A nanobody against CutA, step by step

The target is the divalent-cation tolerance protein CutA from unclassified Candidatus Saccharibacteria.

Target sequence: MSRFCQVWLTVGDKDQADKIASVLLAKQLVACVRQIPTSSDFRWKGKVEHSDEIILLMESSLELFENIEEEVTKLHKYDTFVLEATPISSISKSAQKWLKDELKNV

Starting nanobody, numbered sequentially along the chain: QVQLVETGGGLVQPGGSLKLSCAASGSISSFSDVGWYRQAPGKQRELVATMFSDGSTYSEDSVKGRFTISRDNAKNTVYLQMNSLKPEDTAVYYCNARFRPRSLDNYWGQGTQVTVSS

All structures and binding effects here are model predictions, and experiments might show something different.

Step 1. The nanobody receives F52W in CDR2 and R102H in CDR3. Phe52 rests against target Lys19, while Arg102 has no lasting contact. The pair brings a predicted gain and becomes the parent sequence. Trp52 covers Val23 as well as Lys19, and His102 meets target Asp18, Ala21, Ser22 and Leu25. Binder Tyr58 and Pro101 also gain contacts, though Asp33 loses its hydrogen bond to target Ser22. Broader helix coverage probably helps, but either replacement could be responsible.

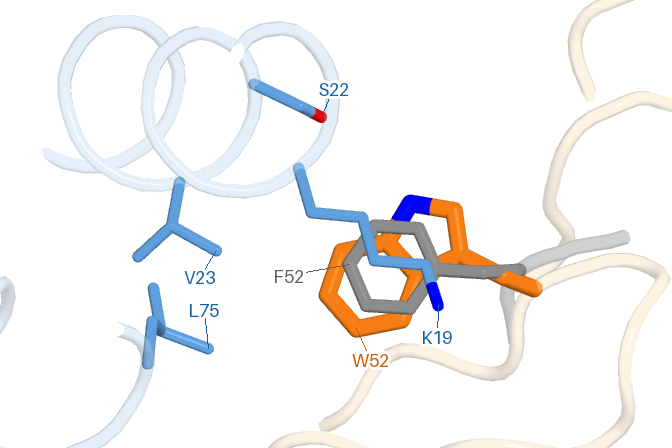
F52W near target Lys19, Ser22, Val23 and Leu75, with the old side chain gray, the new one orange and target residues blue. Dashes in these pictures mark polar contacts in a single prediction; the discussion ignores those that don't recur across predictions.

Step 2. D33W, Y58H and R98L come together. Asp33 and Arg98 only graze target Ser22, whereas Tyr58 lies against Val23 and Glu71 and hydrogen-bonds to Lys27 and Glu71. A large predicted loss follows, so the parent stays. The model cannot place this variant reliably. Shrinking the ring at 58 may contribute, but there are no contacts to check.

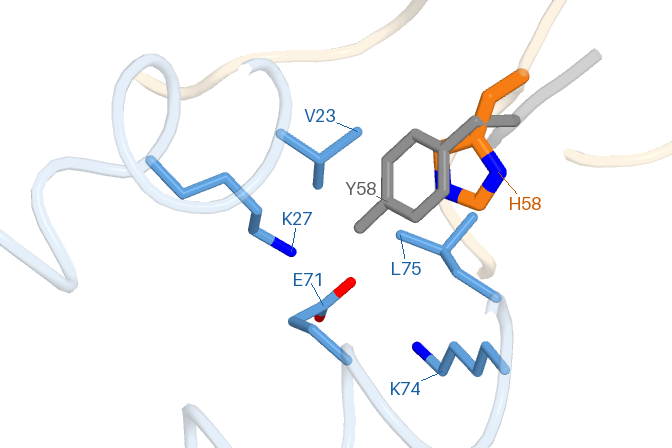
Y58H with target Val23, Lys27, Glu71, Lys74 and Leu75.

Step 3. S32F replaces a CDR1 serine that makes no consistent contact. This is predicted to improve binding and is carried forward. Phe32 settles against target Asp18 and Ser22. Even polar residues offer carbon atoms for packing, and the ring probably reaches helix surface that serine leaves uncovered.

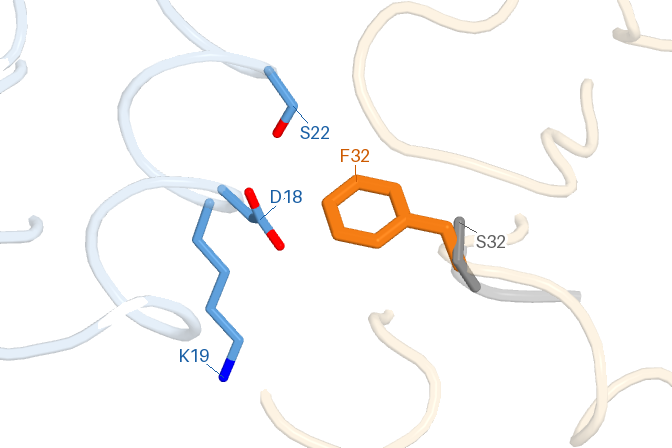
S32F beside target Asp18, Lys19 and Ser22.

Step 4. The replacements are Y58F, P101R and H102T. Tyr58 hydrogen-bonds to target Lys27 and Glu71, Pro101 leans on Asp18, and His102 no longer holds a steady contact. The set is predicted to be harmful and is dropped. Phe58 touches Val23 and Leu75 but, lacking a hydroxyl, loses both hydrogen bonds. Arg101 forms a salt bridge with Asp18 yet approaches the positive Lys14, and Thr102 stays unengaged. The lost bonds or the repulsion could explain the result.

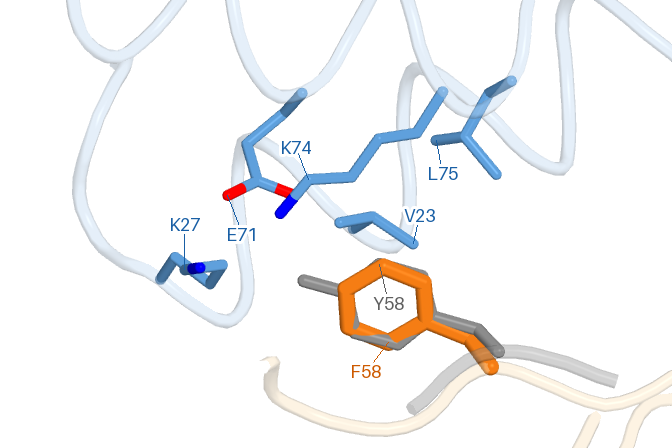
Y58F among target Val23, Lys27, Glu71, Lys74 and Leu75.

Step 5. F32Y accompanies D54N and S56D. Phe32 covers target Asp18 and Ser22, Asp54 forms a salt bridge with Lys19 near the like-charged Asp15, and Ser56 hydrogen-bonds to Lys19. By the model, the variant is less likely to bind, and the parent stands. Asp56 takes over the salt bridge, while Asn54 and Tyr32 only brush the target. Moving the charge apparently does not make up for looser packing at 32, though the effects are not separated.

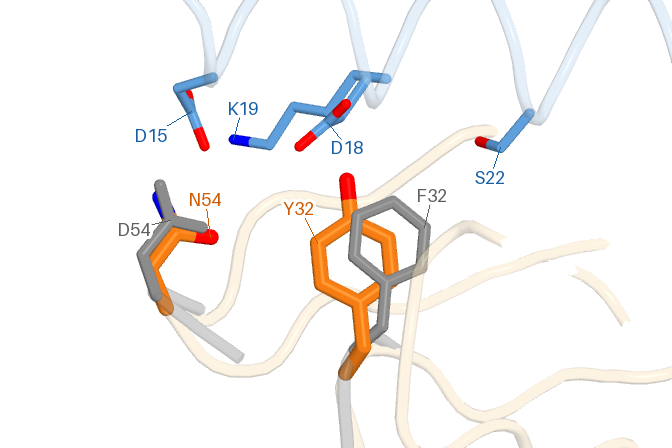
F32Y and D54N near target Asp15, Asp18, Lys19 and Ser22.

Step 6. W52F restores the original ring, alongside R98K. Trp52 spans target Lys19 and Val23, and Arg98 skims Ser22. The result is a predicted loss, and neither is kept. Phe52 retains Lys19 but loses Val23, while Lys98 is as peripheral as the arginine. Although binder Phe32 adds contact with Lys19, the shorter reach at 52 is the likelier cause.

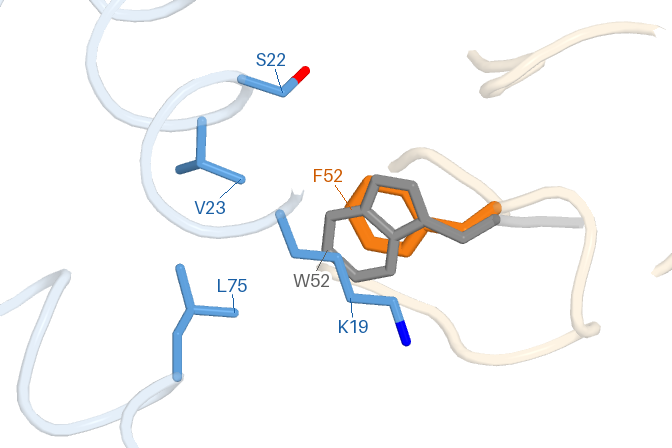
W52F with target Lys19, Ser22, Val23 and Leu75.

Step 7. F32N, W52Q and R98Q introduce three amides. The outgoing rings cover target Asp18, Lys19, Ser22 and Val23, while Arg98 hardly meets Ser22. This is predicted to impair binding severely and is discarded. No dependable binding arrangement emerges, plausibly because small polar groups cannot replace two broad packing surfaces.

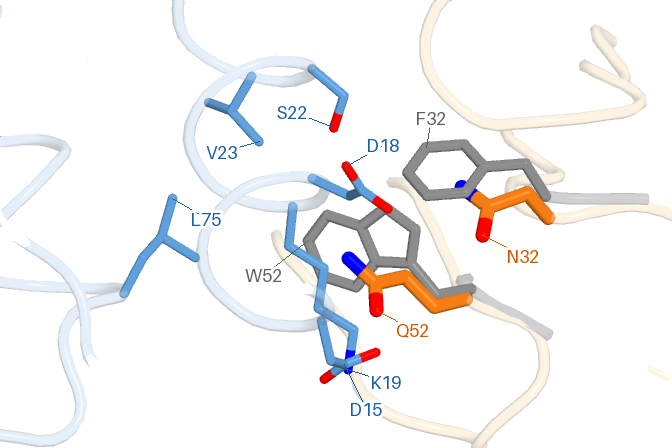
W52Q and F32N overlaid on the parent's pose, near target Asp15, Asp18, Lys19, Ser22, Val23 and Leu75.

Step 8. Y58N is combined with S59P and P101V. Tyr58 engages target Val23, Lys27 and Glu71, Ser59 has no regular partner, and Pro101 touches Asp18. The predicted loss is large, leaving the parent unchanged. Asn58 only grazes Val23 and Leu75, and Pro59 remains out of contact. Val101 adds Ala21 and Ser22, and other binder residues gain contacts too. These gains seem insufficient to offset the missing ring, although proline may also strain the backbone.

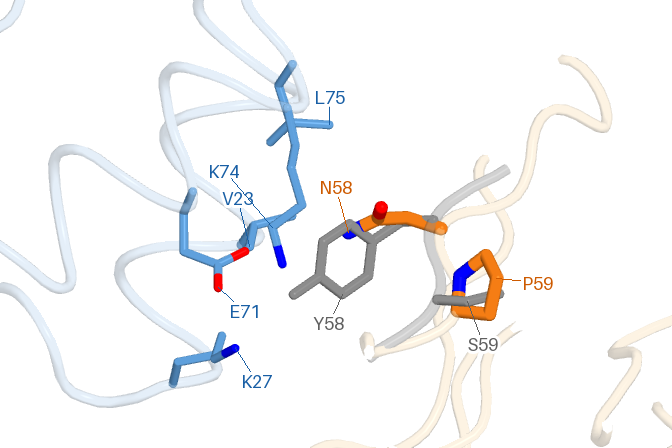
Y58N and S59P near target Val23, Lys27, Glu71, Lys74 and Leu75.

Step 9. Y58W arrives with F99P and N106D in CDR3. Tyr58 supplies packing and hydrogen bonds to target Lys27 and Glu71, while Phe99 and Asn106 have no persistent contacts. The combination is predicted to be helpful, and all three enter the parent sequence. Trp58 lies against Val23, Lys27, Glu71 and Leu75 and still hydrogen-bonds to Glu71. Its broad ring and NH donor plausibly suit this partly greasy, partly charged patch. Pro99 and Asp106 stay off the interface, but could contribute indirectly.

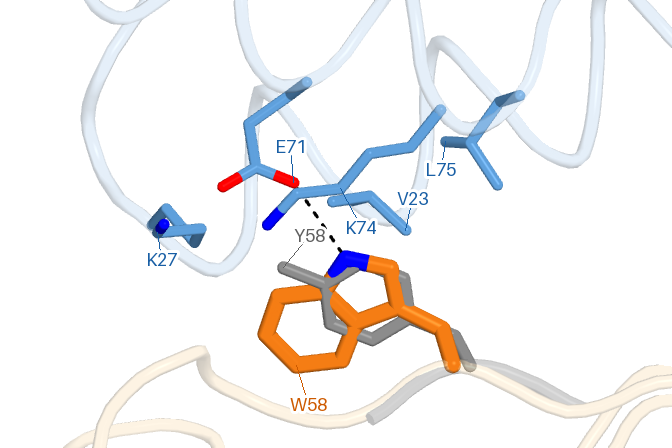
Y58W among target Val23, Lys27, Glu71, Lys74 and Leu75.

Step 10. W52Q is tried alone. In the current parent, Trp52 reaches target Leu75 as well as Lys19 and Val23. The variant is far less likely to bind, by the model, and is set aside. It cannot be positioned with confidence, suggesting that glutamine's hydrogen-bonding ability is no substitute for the ring's nonpolar surface.

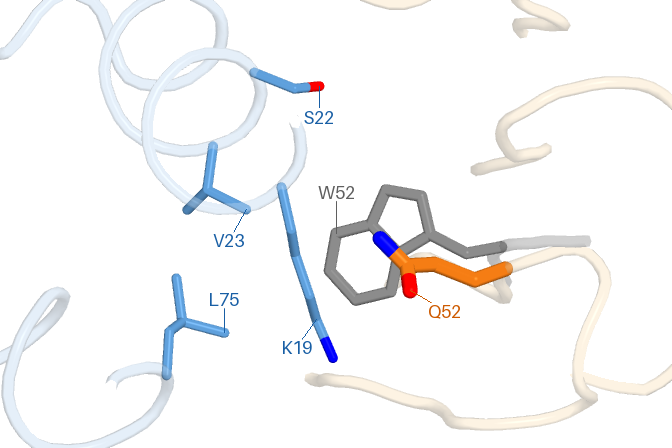
W52Q beside target Lys19, Ser22, Val23 and Leu75.

Step 11. F32L exchanges the ring on target Asp18 and Ser22 for a branched side chain. It is predicted to be very harmful, so Phe32 remains. Leu32 scarcely reaches either residue. Binder Trp52 loses Leu75, although it and Arg98 gain hydrogen bonds to Ser22. Hydrophobicity alone seems inadequate here, and the ring's flat shape probably matters.

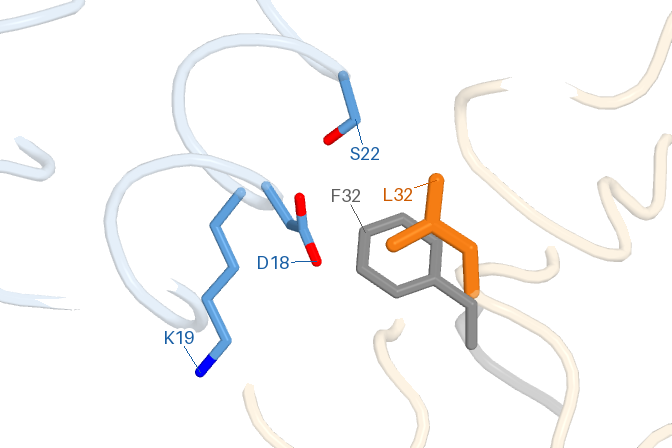
F32L with target Asp18, Lys19 and Ser22.

Step 12. W52D puts a negative charge where tryptophan covers target Lys19, Val23 and Leu75. A large predicted loss keeps it out of the parent. The model finds no trustworthy placement. Aspartate could in principle attract Lys19, but it is short and probably a poor neighbor for valine and leucine.

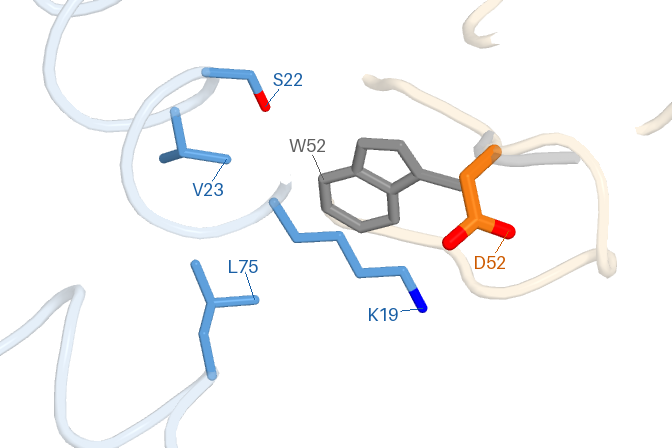
W52D overlaid on the parent's pose, near target Lys19, Ser22, Val23 and Leu75.

Step 13. S56A removes the hydroxyl that hydrogen-bonds to target Lys19. The replacement is predicted to be harmless, but offers no clear gain, so Ser56 stays. Ala56 barely reaches the lysine. The bond may be worth little because binder Asp54 already pairs with Lys19.

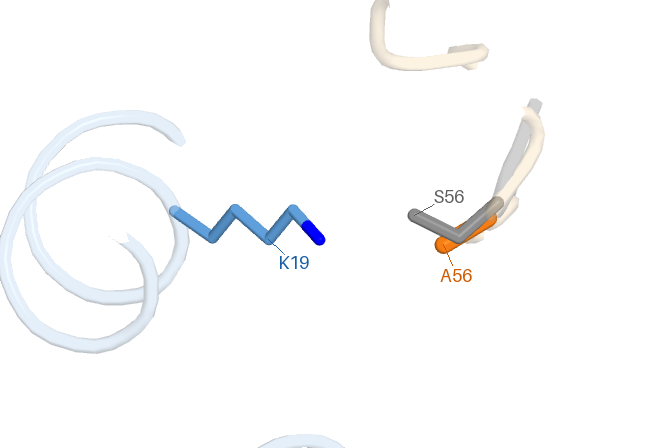
S56A next to target Lys19.

Step 14. F32H, W58Q and H102T are made together. Phe32 covers target Asp18 and Ser22, Trp58 spans Val23, Lys27, Glu71 and Leu75, and His102 lightly touches Lys14, Asp18 and Gln35. The set is predicted to impair binding sharply and is not retained. The binder's position becomes uncertain. Reduced packing at 32 and 58 is a reasonable explanation, though blame cannot be divided.

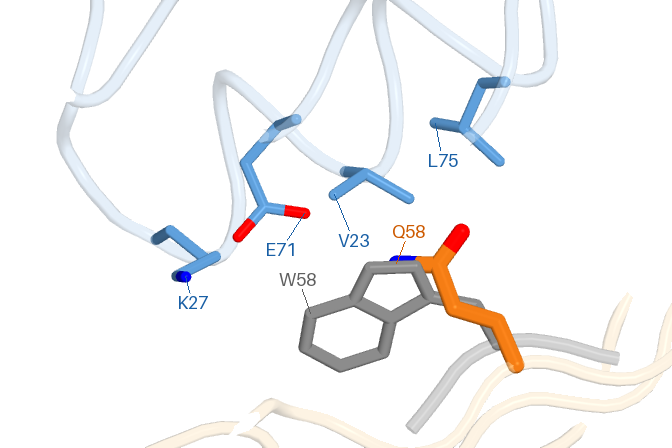
W58Q overlaid on the parent's pose, with target Val23, Lys27, Glu71 and Leu75.

Step 15. F32A and V34M alter CDR1. Phe32 rests on target Asp18 and Ser22, while Val34 has no stable target contact. The model gives a large predicted loss, and the parent is kept. Neither new residue holds a contact. Removing the ring fits the loss seen with leucine, though Met34 might also disturb the nanobody itself.

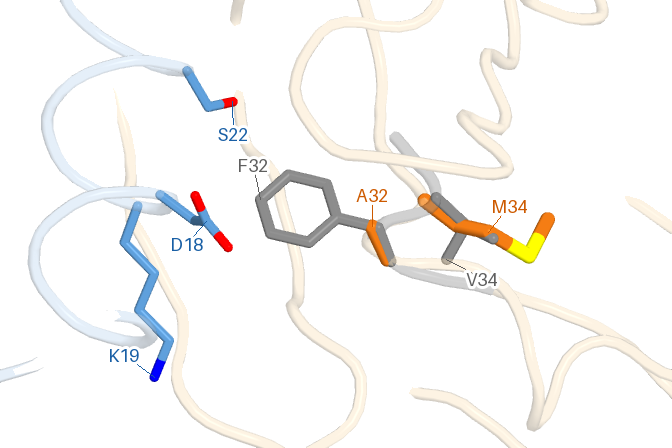
F32A and V34M near target Asp18, Lys19 and Ser22.

Step 16. D54G and S56R come with R98Y. Asp54 and Ser56 both engage target Lys19, and Arg98 just touches Ser22. This variant is much less likely to bind, by the model, and is dropped. No reliable complex is obtained. Removing an acid and adding a positive charge beside Lys19 may turn attraction into repulsion, but Tyr98 could also contribute.

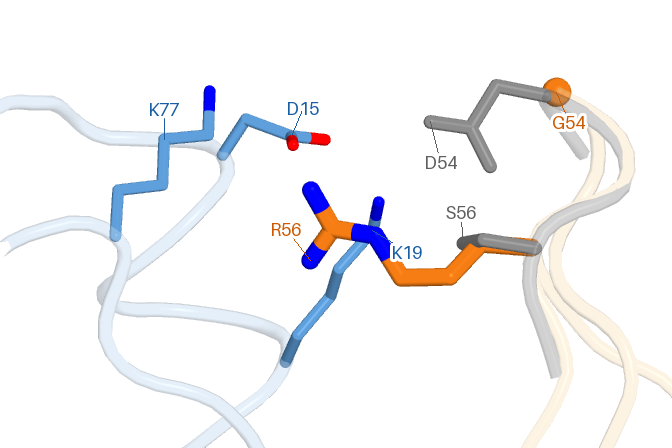
S56R and D54G overlaid on the parent's pose, near target Asp15, Lys19 and Lys77.

The best design is the parent sequence from step 9, carrying S32F, F52W, Y58W, F99P, R102H and N106D. It is predicted to bind far better than the start, with moderate confidence in the modelled interface.

Final sequence: QVQLVETGGGLVQPGGSLKLSCAASGSISSFFDVGWYRQAPGKQRELVATMWSDGSTWSEDSVKGRFTISRDNAKNTVYLQMNSLKPEDTAVYYCNARPRPHSLDDYWGQGTQVTVSS

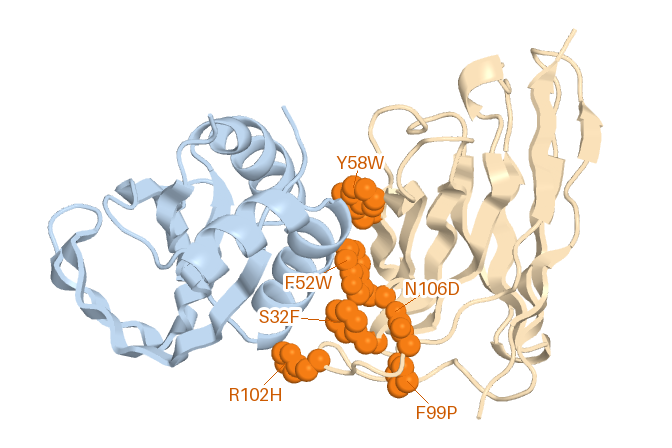
The final complex, with the target pale blue, the nanobody pale orange and side chains that differ from the start as orange spheres.

The predictions favor three aromatic binder residues on the target's helices: phenylalanine at 32 against Asp18 and Ser22, tryptophan at 52 across Lys19, Val23 and Leu75, and tryptophan at 58 over Val23, Lys27, Glu71 and Leu75, with a hydrogen bond to Glu71. Single replacements support the first two, while position 58 changes only alongside others.

Around these rings, binder Asp54, Glu60 and Asp61 pair with target Lys19, Lys27 and Lys74, although Asp54 and Asp61 also lie near target acids and no salt bridge is tested alone. Binder Leu47 and Pro101 add packing on Ala26 and Asp18, and the hydroxyl at 56 appears dispensable. The predictions argue against smaller or more polar side chains at 32, 52 and 58 and, more tentatively, against positive charge beside target Lys19.